The target is a thioesterase domain-containing protein from Panagrolaimus sp. JU765.

Target sequence: MPHGRGNLQYFKALEKYWKKRPNVHGFHSMLVNCELISAEPGRIKYEFPVLTQYTNPFGTLHGGCTFTLLDECLSNAIFDPEKHDKCQTGVTISMTISYLNGVRLGEKIIIEAQKLREGKSFAFIEGNVYRKSDGIPVALAQQTLALI

Starting minibinder sequence: PEIELAGLHLFDKYPIFRAMVDARTAQMSAEYGIPEADLYVYAEADEDEDEDDGSTLVYLMIMVFKDEANTEPVGDQAVFIFKIINGKLVRQN

Predicted starting complex, target first:
Amino acid sequence: MPHGRGNLQYFKALEKYWKKRPNVHGFHSMLVNCELISAEPGRIKYEFPVLTQYTNPFGTLHGGCTFTLLDECLSNAIFDPEKHDKCQTGVTISMTISYLNGVRLGEKIIIEAQKLREGKSFAFIEGNVYRKSDGIPVALAQQTLALI
Amino acid sequence: PEIELAGLHLFDKYPIFRAMVDARTAQMSAEYGIPEADLYVYAEADEDEDEDDGSTLVYLMIMVFKDEANTEPVGDQAVFIFKIINGKLVRQN
Repeated sequence: MPHGRGNLQYFKALEKYWKKRPNVHGFHSMLVNCELISAEPGRIKYEFPVLTQYTNPFGTLHGGCTFTLLDECLSNAIFDPEKHDKCQTGVTISMTISYLNGVRLGEKIIIEAQKLREGKSFAFIEGNVYRKSDGIPVALAQQTLALI
Repeated sequence: PEIELAGLHLFDKYPIFRAMVDARTAQMSAEYGIPEADLYVYAEADEDEDEDDGSTLVYLMIMVFKDEANTEPVGDQAVFIFKIINGKLVRQN
């Protein structure tokens, strides 16, 4: 099957789903600034600005913010517009992250999510975070989702 | 390069889209070291309404491949989002 056909509709569907996520007033409020920039089934990218409220006392992106972004962004790698219009794609049962480099206030990061495998009950997703300006790796992650 | 377009009326309406397809093709050629003649490009344009404010959104997506069957991508898809403001395309992303 040719690739490309249907990808624009997939991007639009995920963008609408992403914009309608609840709880933007609570712990996940940083997600309002997380922008979908590329989307194919099983492979998605987001962009995120490092703003003052996301930094640790030393002026670099807080590792907890990075973790939360990965937890939410990676779970969308299994998004299916036929199934997921207003509900979670799955529930995180484990995630590991390796922090490689810091990111200073004023920079942007790219968050990549790649589906590695999807079975009946579980999905396995890989995450990469890098600085937009120079591509230096910021974090690596692996997530296991329990499918709903 | 061999180029497939979907949403042809938008490529006619907004001639800059063809230039953007050519620029992305050249970018992928240079970045990956593959001659443009060996690349296969799929681009699609579409219109939609912004549900929040009723404005017209225009999308352009460009994908580049190594093969005619479009199974081996070169780089990532590129998605450009515009709003029509005062009759003009205004980049959103």

All structures and binding outcomes described here are computed, not measured.

## Step 1: Position 61

The binder's Met61, on strand 3, rests against the target's Asn7 and Leu8. What is the net effect of Met61→Leu on binding?

Prediction: Essentially none. Leucine touches the same residues, so either hydrophobic side chain seems to serve. The starting design remains the parent sequence, on which the next mutations are made.

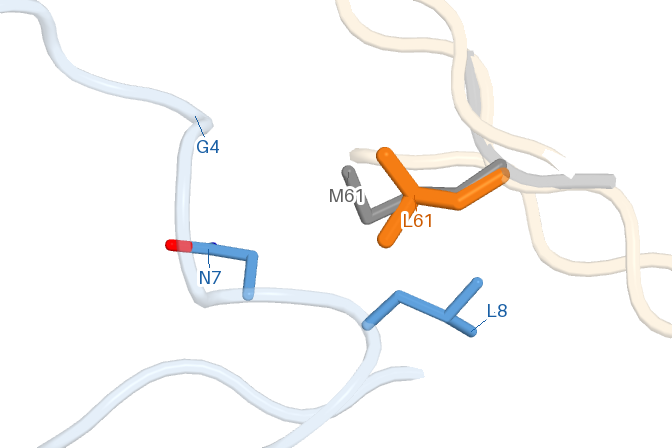
Met61→Leu beside target Gly4, Asn7 and Leu8, with the old side chain gray, the new one orange and target residues blue. These views use one predicted model apiece and draw its polar contacts as dashes; a bond that most other predictions lack is treated as absent in the text.

## Step 2: Positions 55, 69 and 76

In the binder, Ser55 has no lasting target contact, Ala69 grazes target His3, and the loop residue Asp76 forms salt bridges with target Arg43 and Lys45. Is Ser55→Gly/Ala69→Glu/Asp76→Trp an upgrade or a downgrade for binding?

Prediction: An upgrade. Trp76 lies across target Arg43, Ile44, Lys45 and Glu112, while Gly55 and Glu69 gain no contacts. Broad aromatic packing may outweigh exposed salt bridges, though no mutation is tested alone. All three enter the parent sequence.

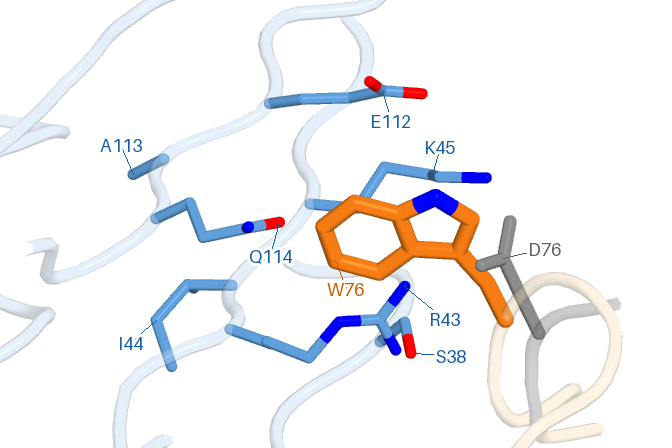
Asp76→Trp among target residues including Arg43, Ile44, Lys45 and Glu112.

## Step 3: Position 45

Ala45, on binder strand 2, makes no consistent contact with the target. Is Ala45→Val a gain, a loss or neutral for binding?

Prediction: Gain. Valine makes no consistent contact either, so the interface does not explain the result. Its β-branched shape suits strands and may steady the sheet. Val45 is carried forward.

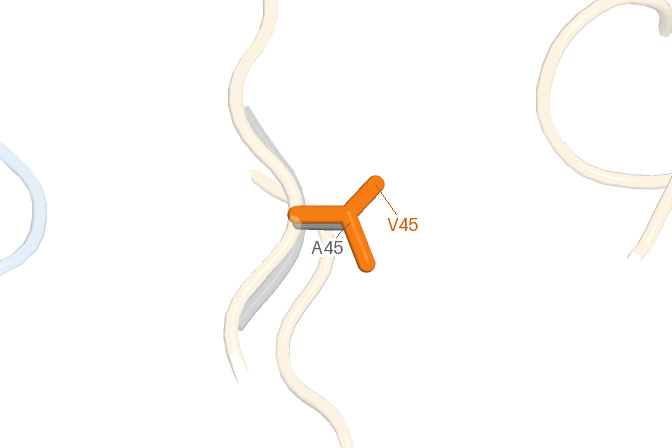
Ala45→Val, with no target residue near enough to draw.

## Step 4: Position 63

Met63, on binder strand 3, sits against target Asn7 and Glu40. How does Met63→Glu affect complex formation?

Prediction: Complex formation is about unchanged. Glu63 hydrogen-bonds to Asn7 but brings its negative charge near Glu40, and these effects may cancel. The parent sequence keeps Met63.

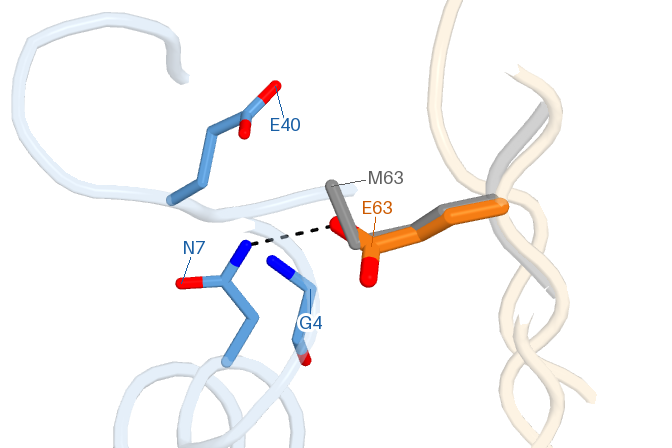
Met63→Glu near target Gly4, Asn7 and Glu40.

## Step 5: Position 42

Tyr42, on binder strand 2, leans on target Gly4 and Arg5. What is the net effect of Tyr42→Arg on binding?

Prediction: A net loss. Arg42 still touches Arg5, now pairing like charges, and no longer packs against Gly4. Repulsion and the missing ring probably both contribute. Tyr42 stays.

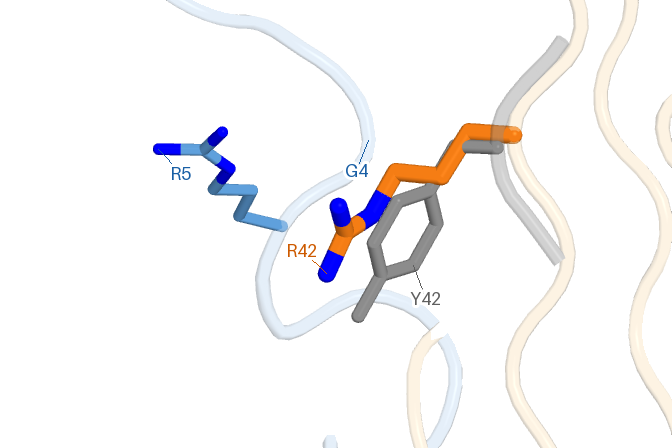
Tyr42→Arg beside target Gly4 and Arg5.

## Step 6: Positions 61 and 71

The binder's Met61 contacts target Asn7 and Leu8, and its loop residue Thr71 contacts target His3. Does Met61→Tyr/Thr71→Tyr upgrade or downgrade binding?

Prediction: A large downgrade. Tyr61 adds contact with target Gly4 and a hydrogen bond to Asn7, and Tyr71 still meets His3. However, binder Met63 loses target Asn7 and Glu40, and binder Asn70 loses His3. One or both rings may crowd their neighbours. Neither is kept.

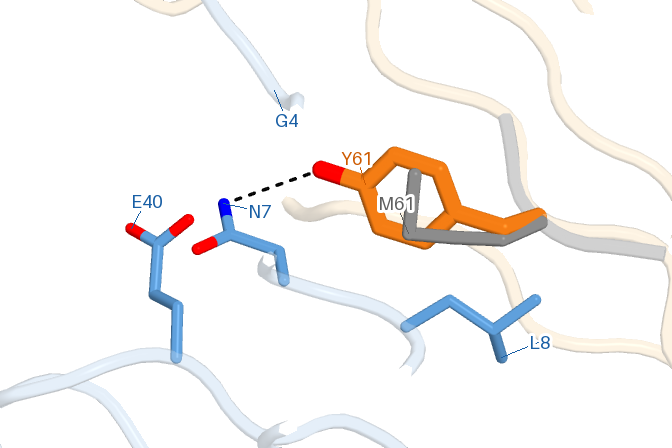
Met61→Tyr with target Gly4, Asn7, Leu8 and Glu40.

## Step 7: Positions 63, 76 and 77

Binder Met63 touches target Asn7 and Glu40, and Trp76 covers the patch around target Arg43 and Lys45. Its loop neighbour Gln77 hydrogen-bonds with target Ser38, Ala39 and Glu40. Is Met63→Lys/Trp76→Arg/Gln77→His a gain, a loss or neutral for binding?

Prediction: A large loss. No reliable bound arrangement emerges, so the new contacts are unknown. Arg76 might be repelled by Arg43 and Lys45, but the mutations cannot be judged separately. The parent sequence stands.

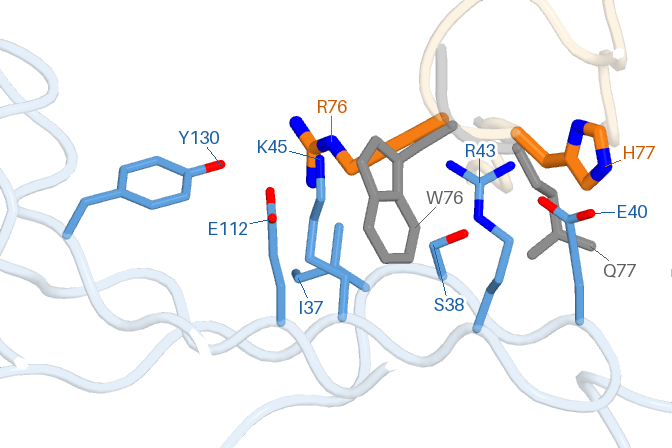
Trp76→Arg/Gln77→His laid onto the parent's pose, near target Ser38, Glu40, Arg43 and Lys45.

## Step 8: Position 65

Phe65, on binder strand 3, lies against target His3. What does Phe65→Val do to complex formation?

Prediction: Complex formation is strongly disfavoured, and the binder cannot be placed with confidence. Valine may be too short to reach His3 or to support the adjoining binder loop. Phe65 is retained.

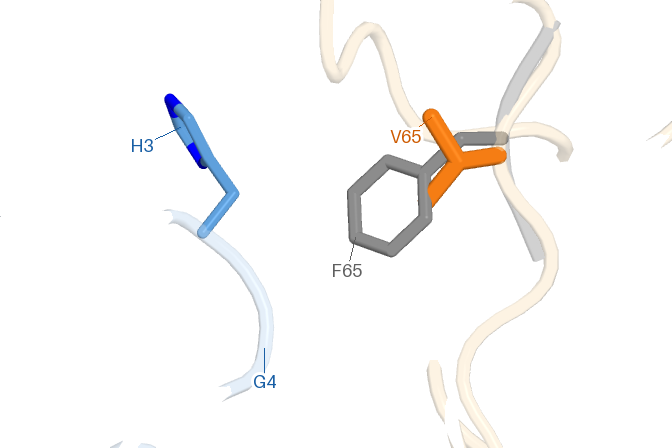
Phe65→Val laid onto the parent's pose, beside target His3 and Gly4.

## Step 9: Positions 42, 46 and 81

On binder strand 2, Tyr42 touches target Gly4 and Arg5, and Asp46 forms a salt bridge with target Lys12. On strand 4, Ile81 meets target Phe11. What is the net effect of Tyr42→Asp/Asp46→Gln/Ile81→His on binding?

Prediction: A large net loss. The binder shifts, with Asp42 only brushing Gly4, Gln46 touching target Leu8 and hydrogen-bonding to Lys12, and His81 bonding to target Glu15. The new hydrogen bonds apparently cannot repay the lost packing and charge pairing. The variant is dropped.

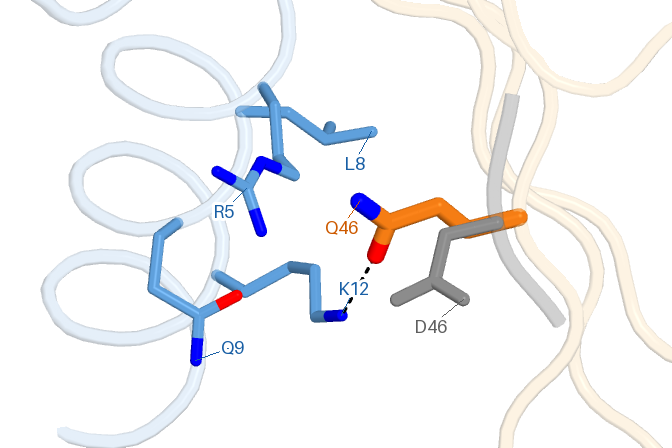
Asp46→Gln near target Arg5, Leu8, Gln9 and Lys12.

## Step 10: Positions 46, 48 and 51

Binder Asp46 and Asp48 form salt bridges with target Lys12, as Glu51 in the following loop does with target Lys16. Is Asp46→Glu/Asp48→Asn/Glu51→Leu an upgrade or a downgrade for binding?

Prediction: A steep downgrade, with no dependable model of the complex. Removing negative charge opposite the lysines is a plausible cause, though the longer Glu46 could also matter. The parent sequence is unchanged.

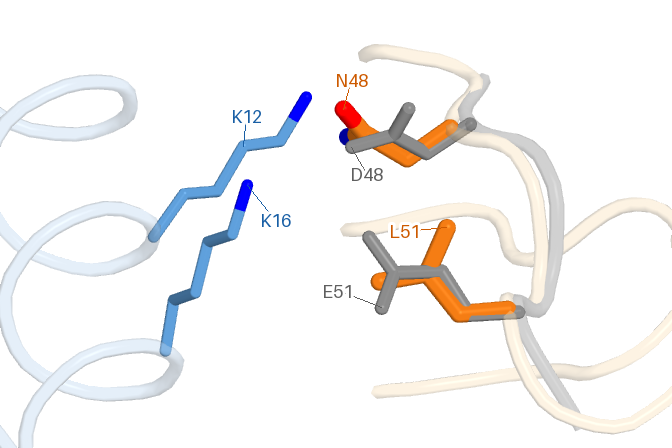
Asp48→Asn/Glu51→Leu laid onto the parent's pose, with target Lys12 and Lys16.

## Step 11: Positions 48, 59 and 61

Binder Asp48 pairs with target Lys12, and Met61 touches target Asn7 and Leu8. Tyr59, on binder strand 3, nestles against target Leu8, Phe11, Lys12 and Glu15, hydrogen-bonding to the last. Is Asp48→Glu/Tyr59→Phe/Met61→Ile a gain, a loss or neutral for binding?

Prediction: A large loss. Glu48 and Ile61 preserve the old contacts, whereas Phe59 loses Phe11 and Glu15. That casts suspicion on position 59, although this step cannot isolate it. None of the mutations is kept.

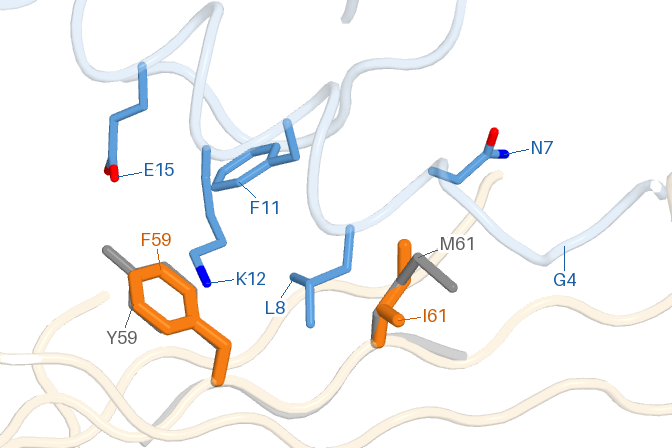
Tyr59→Phe/Met61→Ile facing target Asn7, Leu8, Phe11, Lys12 and Glu15.

## Step 12: Positions 44, 47 and 51

On binder strand 2, Glu44 rests on target Leu8 and Glu47 skims target Lys12, while the loop's Glu51 pairs with target Lys16. How does Glu44→Thr/Glu47→Tyr/Glu51→Arg affect complex formation?

Prediction: Complex formation is strongly disfavoured. The binder's placement is too uncertain to read contacts from. Stripping away acids and putting arginine opposite Lys16 probably suits this lysine-rich target helix poorly. The glutamates stay.

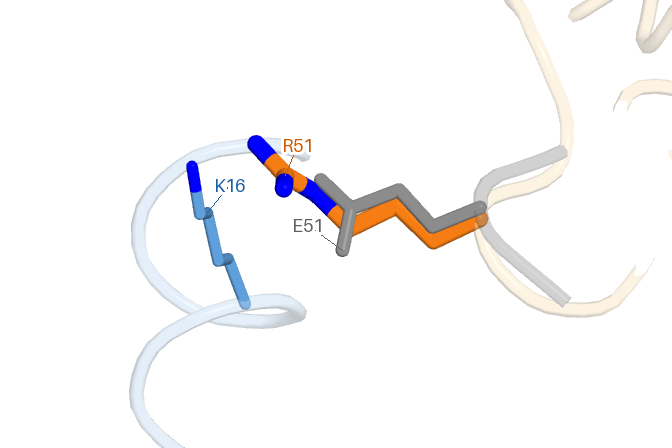
Glu51→Arg laid onto the parent's pose, beside target Lys16.

## Step 13: Position 59

Binder Tyr59 contacts target Leu8, Phe11 and Lys12 and hydrogen-bonds to target Glu15. What is the net effect on binding of Tyr59→Phe alone?

Prediction: A large net loss. Phe59 keeps Leu8 and Lys12 but loses Phe11 and Glu15, and binder Glu51 parts from target Lys16. Only a hydroxyl is removed, so its bond to Glu15 likely anchors the ring. This mutation could suffice to explain step 11. Tyr59 remains.

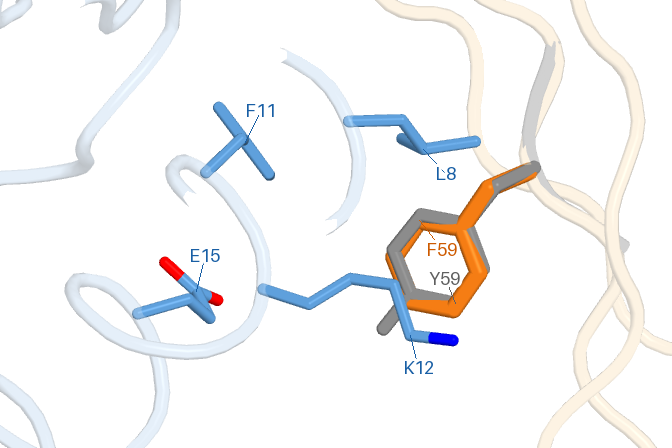
Tyr59→Phe with target Leu8, Phe11, Lys12 and Glu15.

## Step 14: Positions 46, 48 and 59

Binder Asp46 and Asp48 pair with target Lys12, and Tyr59 lies along the same target helix. Does Asp46→Met/Asp48→Asn/Tyr59→Ile upgrade or downgrade binding?

Prediction: A severe downgrade, without a trustworthy bound structure. The variant lacks both the acids facing Lys12 and the tyrosine hydroxyl, and either absence could contribute. It is discarded.

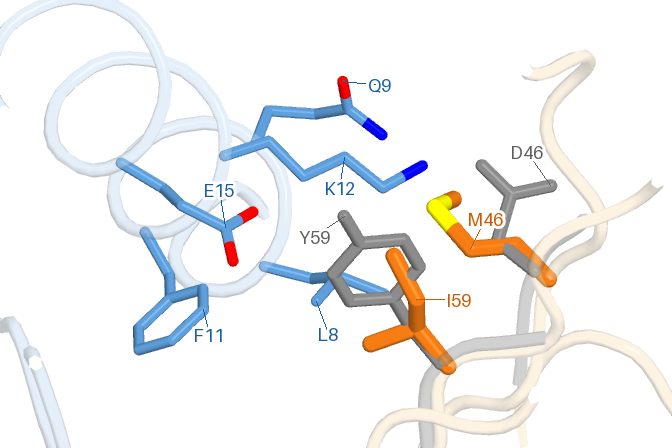
Asp46→Met/Tyr59→Ile laid onto the parent's pose, near target Leu8, Gln9, Phe11, Lys12 and Glu15.

## Step 15: Position 73

Pro73 sits in a binder loop without a stable target contact. Is Pro73→Gln a gain, a loss or neutral for binding?

Prediction: Neutral. Gln73 hydrogen-bonds to target Glu40, while binder Trp76 loses touch with target Gln114. The new bond may add little because water competes for such partners. Pro73 stays.

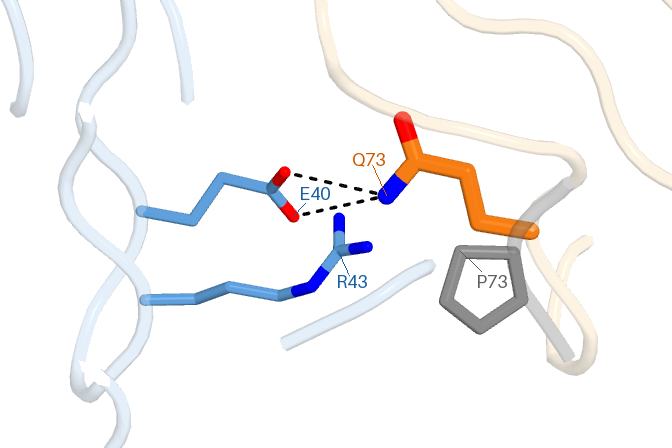
Pro73→Gln near target Glu40 and Arg43.

## Step 16: Positions 70 and 77

In the binder's loop, Asn70 touches target His3, and Gln77 hydrogen-bonds with target Ser38, Ala39 and Glu40. What does Asn70→Glu/Gln77→Asn do to complex formation?

Prediction: Complex formation is favoured. Glu70 lies along target Pro2, His3 and Gly4, hydrogen-bonds to the Gly4 backbone and forms a salt bridge with target Arg5. Binder Glu69 gains a backbone bond with His3, while Asn77 keeps only a backbone bond to Ser38. The contacts suggest a closer grip on the target's N-terminal loop, though neither mutation is tested alone. Both are kept.

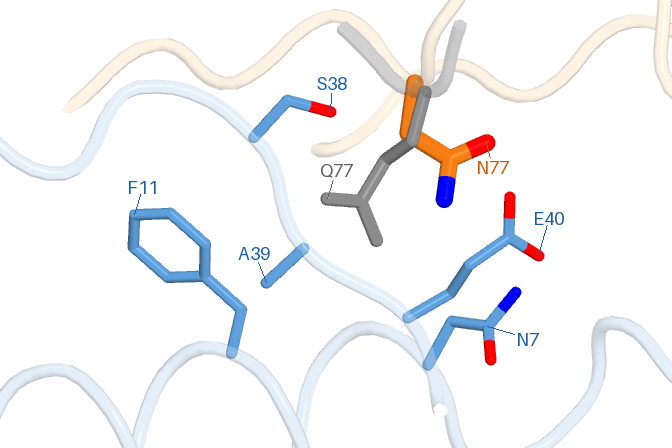
Gln77→Asn with target Asn7, Phe11, Ser38, Ala39 and Glu40.

## What the target wants

The best design carries Ala45→Val/Ser55→Gly/Ala69→Glu/Asn70→Glu/Asp76→Trp/Gln77→Asn and is predicted to bind far better than the starting one.

Final sequence: PEIELAGLHLFDKYPIFRAMVDARTAQMSAEYGIPEADLYVYAEVDEDEDEDDGGTLVYLMIMVFKDEEETEPVGWNAVFIFKIINGKLVRQN

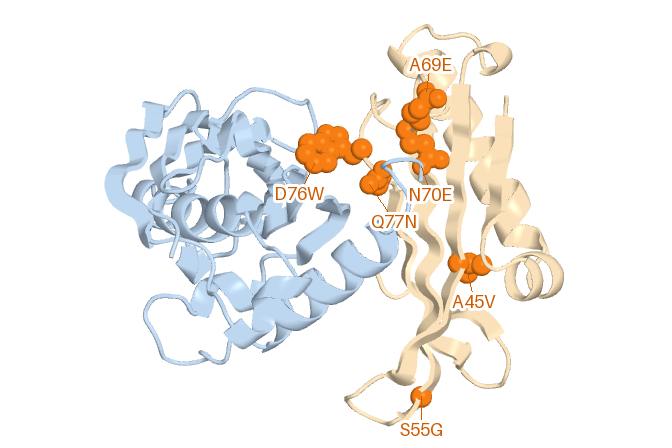
The final complex, with the target pale blue, the binder pale orange and side chains that differ from the start as orange spheres.

The predictions favour a binder sheet that covers target Asn7, Leu8 and Phe11 with largely hydrophobic side chains: Tyr59, Met61 or Leu61, Met63, Val79 and Ile81. Single mutations give the clearest support to the binder's aromatics, with Tyr59 bonding to target Glu15, Phe65 against target His3, and Tyr42 against target Arg5.

Around this core, they favour acids at binder positions 46, 48 and 51, facing target Lys12 and Lys16, and at 70, facing target Arg5. They also favour tryptophan at 76, over the target's Arg43–Lys45 strand. These preferences rest on combined mutations and are less certain. Binder Val45 helps without a steady contact.

The predictions argue against removing the Tyr59 hydroxyl, shrinking Phe65 or putting arginine at 42. More tentatively, they discourage neutralizing the acidic patch, adding positive charge opposite the target's lysines, and introducing bulky rings at binder positions 61 and 71 together.